# Nanobody design review: a helical site on propionate CoA-transferase

Target, propionate CoA-transferase from Desulfobotulus: MTNPAEEKKLEKRFSYDPEKNRFYVNFENYSIDSERDIHRIEFLVAEQLSHLDKRVDAIVNYENFNIKQDLMQNYTNMVNRLMEHFYAGVTRYTTSASLREELGKSLQQQQVKPNFYSSNEDAERALQP

Starting nanobody (VHH): QVQLQESGGGLVQAGGSLRLSCTTSGFTDSLYAVSWFRQAPGEEREFVGAIILIYGLTDYADSVKGRFTISRDNAKNTFYLQMNSLKTEDTAVYYCAAGSPGLGRAPRSENYQYWGQGTQVTVSS

Backbone model:
Amino acid sequence: MTNPAEEKKLEKRFSYDPEKNRFYVNFENYSIDSERDIHRIEFLVAEQLSHLDKRVDAIVNYENFNIKQDLMQNYTNMVNRLMEHFYAGVTRYTTSASLREELGKSLQQQQVKPNFYSSNEDAERALQP
Amino acid sequence: QVQLQESGGGLVQAGGSLRLSCTTSGFTDSLYAVSWFRQAPGEEREFVGAIILIYGLTDYADSVKGRFTISRDNAKNTFYLQMNSLKTEDTAVYYCAAGSPGLGRAPRSENYQYWGQGTQVTVSS
Repeated sequence: MTNPAEEKKLEKRFSYDPEKNRFYVNFENYSIDSERDIHRIEFLVAEQLSHLDKRVDAIVNYENFNIKQDLMQNYTNMVNRLMEHFYAGVTRYTTSASLREELGKSLQQQQVKPNFYSSNEDAERALQP
Repeated sequence: QVQLQESGGGLVQAGGSLRLSCTTSGFTDSLYAVSWFRQAPGEEREFVGAIILIYGLTDYADSVKGRFTISRDNAKNTFYLQMNSLKTEDTAVYYCAAGSPGLGRAPRSENYQYWGQGTQVTVSS
């Protein structure tokens, strides 16, 4: 269930660094509980990145992230669409080994490389050319 | 010079339907989104819905979701707002706007560079 205050908080979870061409997504302590949440994420990313004439490198923080199992495929389908239109590369991190395995398998089923790491430092290092 | 012109406003009974048009001209391929906003007297301008031009993704304000639909006719350079199941609280001047929506740090209306003059929709009980 999403209310207006949580939607405003979702918008603050995205930032772009033009010097690094890096798009940061902060899903720390965030839960996806509905298809509405997935759609809102997709729209906000597209809204923020559509004006760029180039794809960006993205880094996603999944620490303490939760998603209902029956929404996992819908979420990773959405991630694939973002990869097709906006991302040049993407890395992800969380200290949760179980989430890296579970979400990673779903990403692989969408033919998206998981590129999951256990720390922000490793995820940032992996985006270096 | 980019121009937007709304049309199709009018008087309609509650429960009825109306389709607004936004005809566009002078675009240079740098535009990434078209949105509809509305403003009732004494109120701030309110987001209604938007379409991202790259791949047609739409979003709507909760107050109109399920009742309003945005569509595009590239052959006519026209965007539509189909409004169904209208309520008296939908009464407002409706504007279309175009441009580059920015990063989500400000109200959405500030992210659009081009605006039409508006068309009045009045829903009577």

The site centred on the target helix running through R36, H39, R40, E42, F43, A46, E47 and S50, flanked by target H51, H85 and F86. The starting binder met this mix of charged and aromatic side chains mainly through CDR2.

All structures and binding effects described here were predicted, and none was measured. Numbering is sequential along each chain and follows no antibody scheme. Residues belong to the binder unless marked as the target's. Each candidate was compared with the parent sequence, meaning the best design at that point.

## CDR2 and CDR3 around the central helix

Predicted binding by the Y55K+D59V candidate trailed that of the parent sequence. In CDR2, Y55 had hydrogen-bonded to target E42 and rested against target A46, H85 and F86, while D59 had formed salt bridges with target R36 and R40. No reliable pose emerged. Losing either the ring or the negative charge could have been responsible.

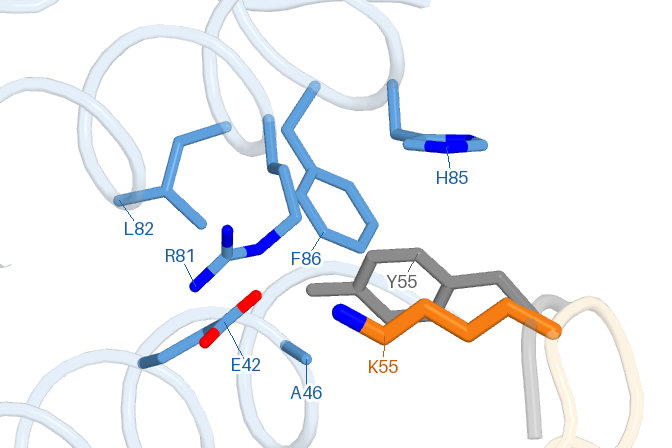
Y55K is overlaid on the parent pose near target E42, H85 and F86, with the old side chain gray, the new one orange and target residues blue. The close-ups each come from a single predicted structure, whose polar contacts are dashed; the text counts only contacts that most of the models share.

The binder with I54L+P101N was predicted to underperform the parent sequence. I54 in CDR2 had only grazed target S50, H85 and F86, and P101 in CDR3 had brushed target H51. The candidate could not be placed with confidence, and such light contacts did not explain the decline.

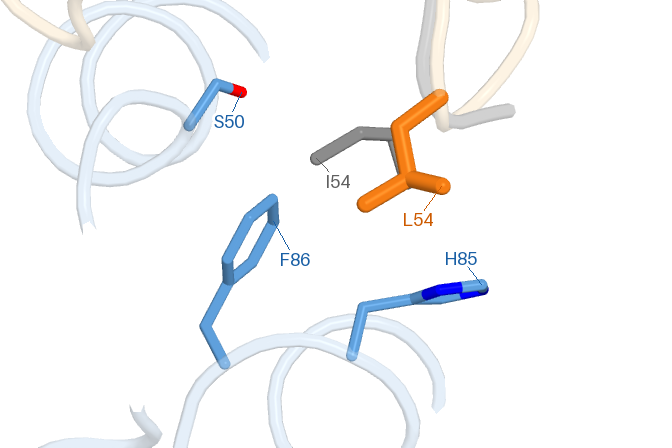
I54L is overlaid on the parent pose beside target S50, H85 and F86.

With D59S+L103Y, the binder was expected to hold the target less tightly. L103 in CDR3 had lacked a steady partner, whereas D59 had paired with two target arginines. Serine's lack of charge was a plausible cause, but the pose was uncertain and the tyrosine may also have mattered.

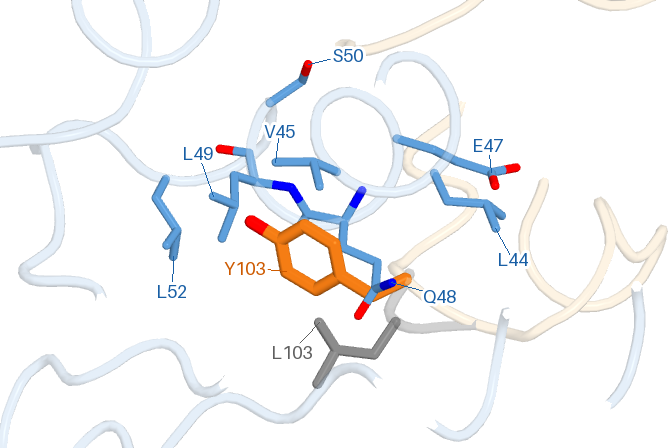
L103Y is overlaid on the parent pose near target L44, E47 and Q48.

Once I54N+R105F was introduced, the modelled interaction strengthened greatly. N54 hydrogen-bonded to the backbone of target S50, which an isoleucine side chain cannot do. In CDR3, R105 had skimmed target F14 and S15, whereas F105 lay against target E11, L44 and E47. The pose shifted, moving Y32 from target S50 and H51 to target E47 and settling P101 against target H51. Either substitution could have driven the gain, and both entered the parent sequence.

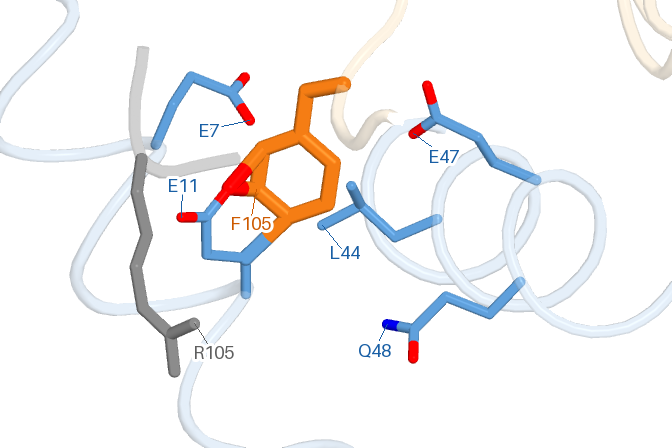
R105F is shown near target E11, L44 and E47, with the old binder overlaid on the new pose.

## Contacts around target F43, E47 and Q48

Computed binding by the A33I+F105T candidate far surpassed that of the parent sequence. In CDR1, A33 had made no steady contact, and I33 just reached target F43 and E47. T105 gave up the ring's contacts with target E11 and L44 but stayed against target E47, adding a backbone hydrogen bond to it. L103 now packed against target E11, L44 and Q48. The smaller residue at 105 may have let CDR3 seat better, although neither substitution was tested alone. Both were carried forward.

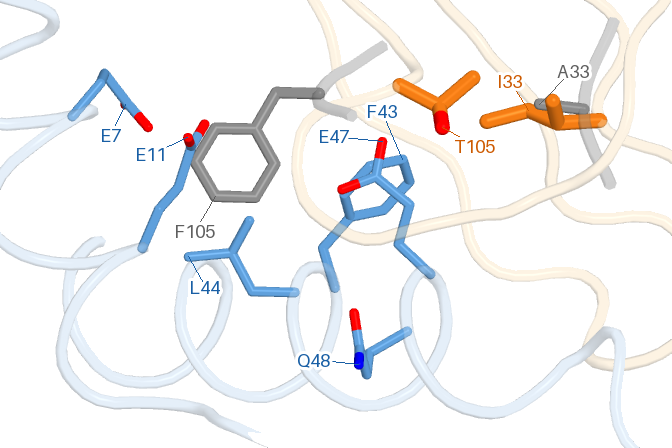
A33I and F105T are shown with target E11, F43, L44, E47 and Q48.

The binder with T58L+L103A fell short of this new parent sequence in predicted binding. L58 kept the hydrogen bond to target H39, which came from the backbone. L103 had touched target E11, F14, L44 and Q48, with a backbone hydrogen bond to the last, whereas A103 retained only packing against target Q48. The shortened side chain therefore seemed the likelier cause.

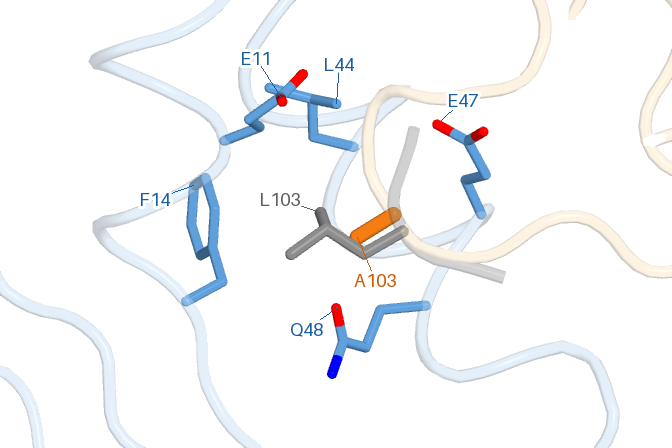
L103A is shown with target E11, F14, L44 and Q48.

## CDR2 beside target E42, H85 and F86

With L31F+Y55H, the binder was expected to bind far less tightly. L31 in CDR1 had made only glancing contact with target S50 and H51, while Y55 had bonded to target E42 and nestled against target A46, H85 and F86. No dependable pose was found. Histidine is aromatic but may have been too short to span those partners.

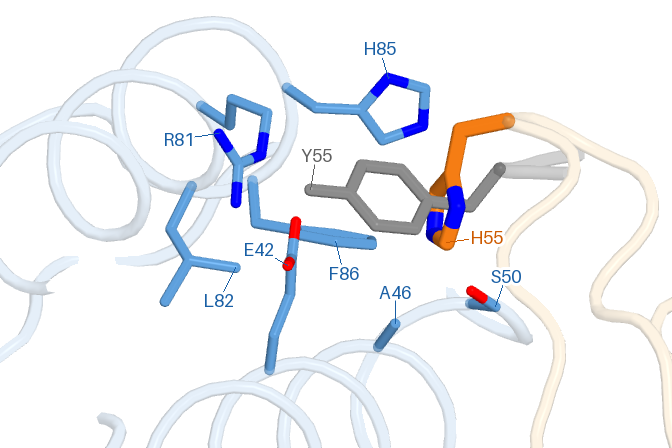
Y55H is overlaid on the parent pose among target E42, A46, H85 and F86.

Once Y55R was introduced alone, the predicted interaction weakened sharply. The pose again became uncertain, and this time the loss could be assigned to position 55. Arginine could in principle pair with target E42, so the result suggested that the site favored tyrosine's particular combination of a flat ring and a hydroxyl.

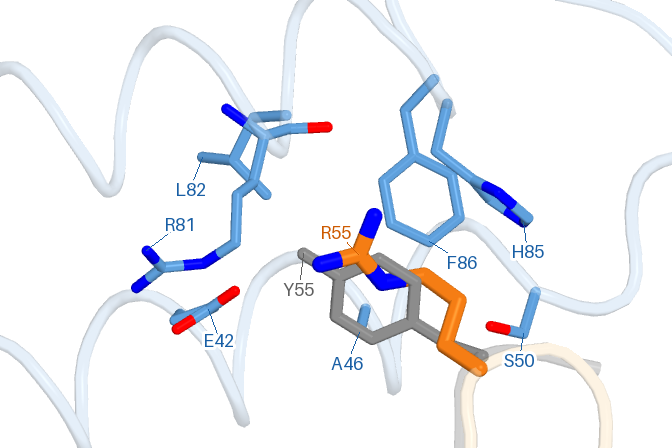
Y55R is overlaid on the parent pose near target E42, R81, H85 and F86.

Modelled binding by the N54F+Y55S candidate lagged far behind that of the parent sequence. N54 had hydrogen-bonded to the side chain and backbone of target S50 and, through its own backbone, to target H85. Phenylalanine lacks the amide, and serine lacks the ring that Y55 had laid against target H85 and F86. Both losses probably hurt, though no trustworthy pose showed how.

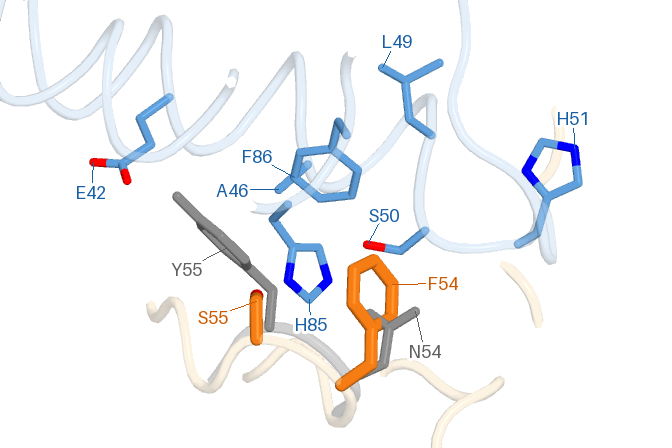
N54F and Y55S are overlaid on the parent pose near target E42, S50, H85 and F86.

The binder with L57H+L103H was predicted to underperform the parent sequence by a wide margin. L57 had lain across target H39, E42 and F43, and L103 had covered the patch around target L44. The candidate had no well-defined pose. Polar rings may have been poor replacements for one or both greasy side chains.

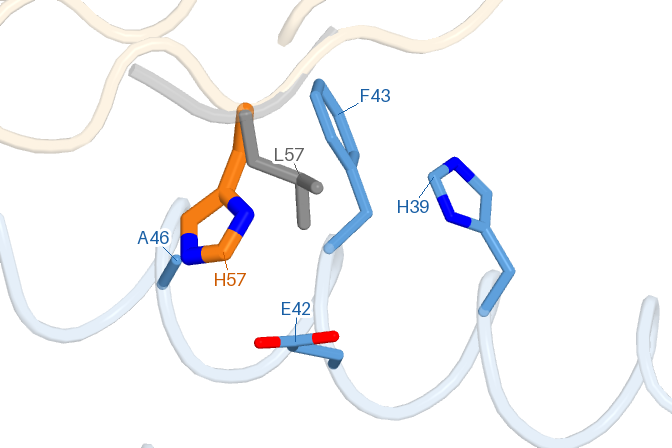
L57H is overlaid on the parent pose beside target H39, E42 and F43.

With L31F+Y55D, computed binding was much weaker, and the pose was unresolved. L31 had been peripheral, whereas aspartate removed the Y55 ring and would have put a negative charge near target E42. That reading agreed with the other replacements of Y55, although L31F was never tested separately. The parent sequence stayed unchanged.

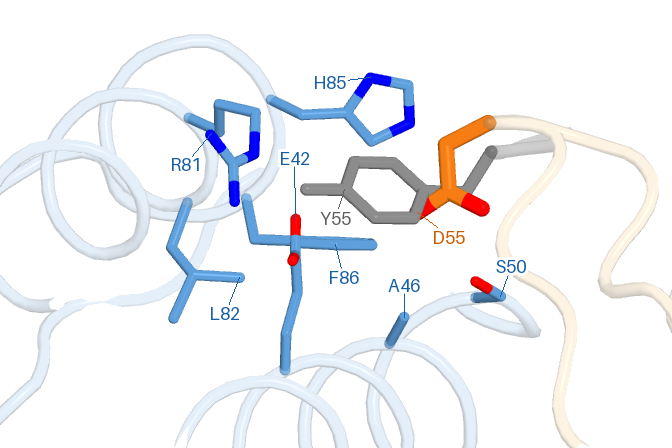
Y55D is overlaid on the parent pose near target E42, A46, H85 and F86.

## The CDR3 backbone along target E47

Once G102A was introduced, the modelled interaction weakened. G102 had made a backbone-to-backbone hydrogen bond with target E47, but A102 had no lasting contact. G104 also lost its bond to target E47, and L103 left target E11 and L44. Glycine probably allowed a loop shape that even a methyl group disturbed.

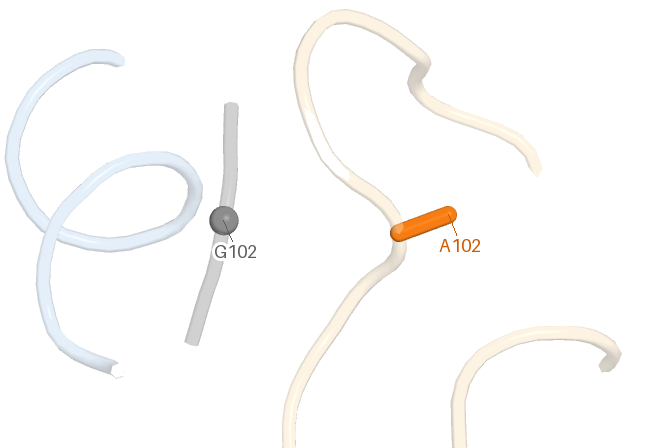
G102A is shown with the old binder overlaid on the new pose and no target residue near enough to draw.

Predicted binding by the L103R+G104I candidate trailed that of the parent sequence. R103 held none of the leucine's contacts, and positions 104 and 105 both lost their backbone bonds to target E47. A new hydrogen bond from framework D62 to the backbone of target M1 apparently did not compensate. Either charge at 103 or branching at 104 could have displaced the loop.

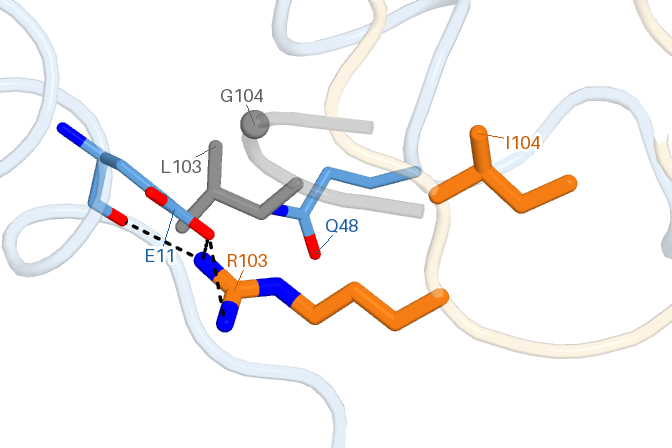
L103R and G104I are shown near target E11 and Q48, with the old binder overlaid on the new pose.

The binder with G104S+A106G was computed to bind less well than the parent sequence. Both positions lost backbone hydrogen bonds to target E47, and G106 only brushed target F43, where the alanine had packed. L103 also lost packing, although P101 gained contact with target H51. Even exchanges among small residues seemed to unsettle this stretch.

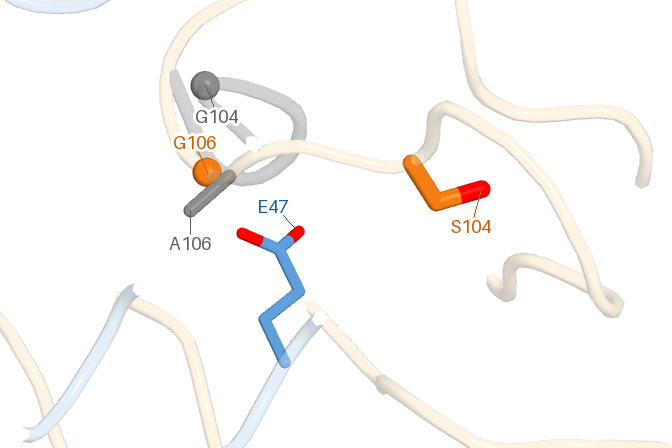
G104S and A106G are shown beside target E47, with the old binder overlaid on the new pose.

## The flanks near target E11, R40 and S50

With N54K+T105W, the binder was expected to bind less tightly. K54 lost the asparagine's hydrogen bonds and merely skirted target S50, L52 and D53. W105 reached target E11 and L44, but L103 withdrew from them, and the backbone bond from 105 to target E47 disappeared. As with F105, a large ring may have competed with L103 for one surface.

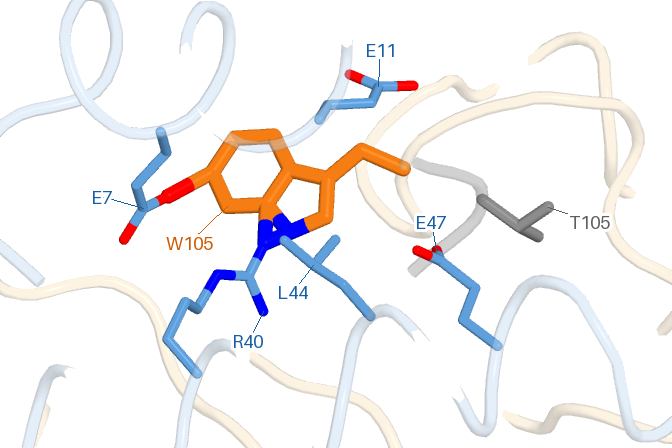
T105W is shown with target E11, L44 and E47.

Once I33Q+D59F was introduced, the predicted interaction weakened greatly. I33 had lightly touched target F43 and E47, while D59 had paired with target R40 and leaned on target F43. No convincing pose remained. Losing the salt bridge fitted the earlier D59 results, but glutamine's share was unknown.

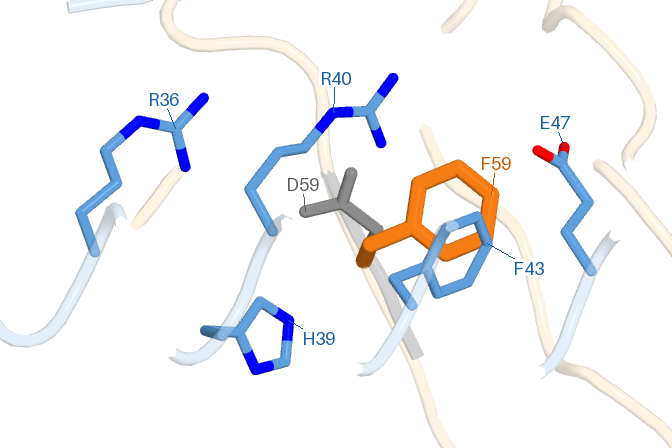
D59F is overlaid on the parent pose near target R36, R40 and F43.

Predicted binding by the P101Q candidate surpassed that of the parent sequence, and the substitution was kept. P101 had rested on target S50, whereas Q101 only grazed target H51. T105 gained contact with target E11, while L103 lost its packing against target E11, L44 and Q48. Removing proline may have relaxed the loop, but the contacts did not clearly explain the gain.

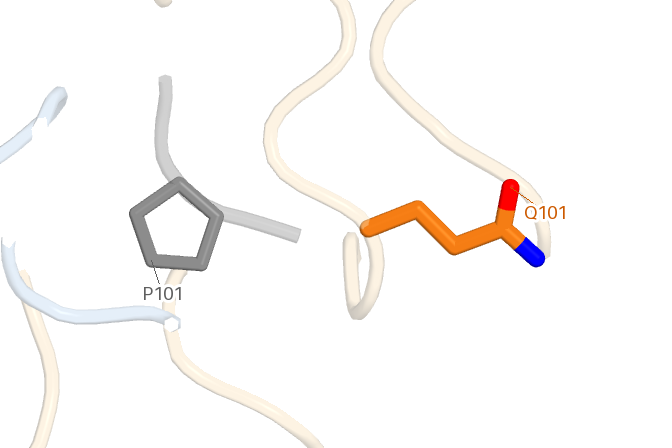
P101Q is shown with the old binder overlaid on the new pose and no target residue close enough to appear.

## The whole interface

The best design carried A33I+I54N+P101Q+R105T and was predicted, with a confident interface, to bind far better than the starting nanobody.

Its sequence was: QVQLQESGGGLVQAGGSLRLSCTTSGFTDSLYIVSWFRQAPGEEREFVGAIILNYGLTDYADSVKGRFTISRDNAKNTFYLQMNSLKTEDTAVYYCAAGSQGLGTAPRSENYQYWGQGTQVTVSS

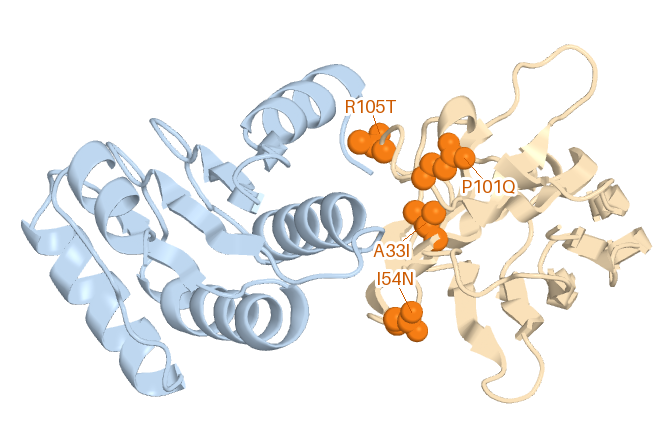
The final complex is shown with the target pale blue, the binder pale orange and side chains that differ from the start as orange spheres.

The predictions favored a CDR2 with tyrosine at 55, bonding to target E42 and packing against target A46, H85 and F86. Beside it, hydrophobic I52 and L57 covered target F43, the T58 backbone bonded to target H39, and acidic D59 paired with target R36 or R40. N54 and I33 each arrived in a favorable pair, though neither was a main contact in the final model.

In CDR3, the predictions favored glutamine over proline at 101, glycines at 102 and 104, and compact T105 and A106. T105 hydrogen-bonded to target E11, while A106 touched target F43 and offered its backbone to target E47. Leucine remained the best-supported choice at 103, although its packing was dispensable in the final design. The predictions argued most directly against replacing Y55 or enlarging G102. On paired evidence only, they also argued against removing the charge at 59, making 57 polar, or crowding 104 and 105 with bulky side chains.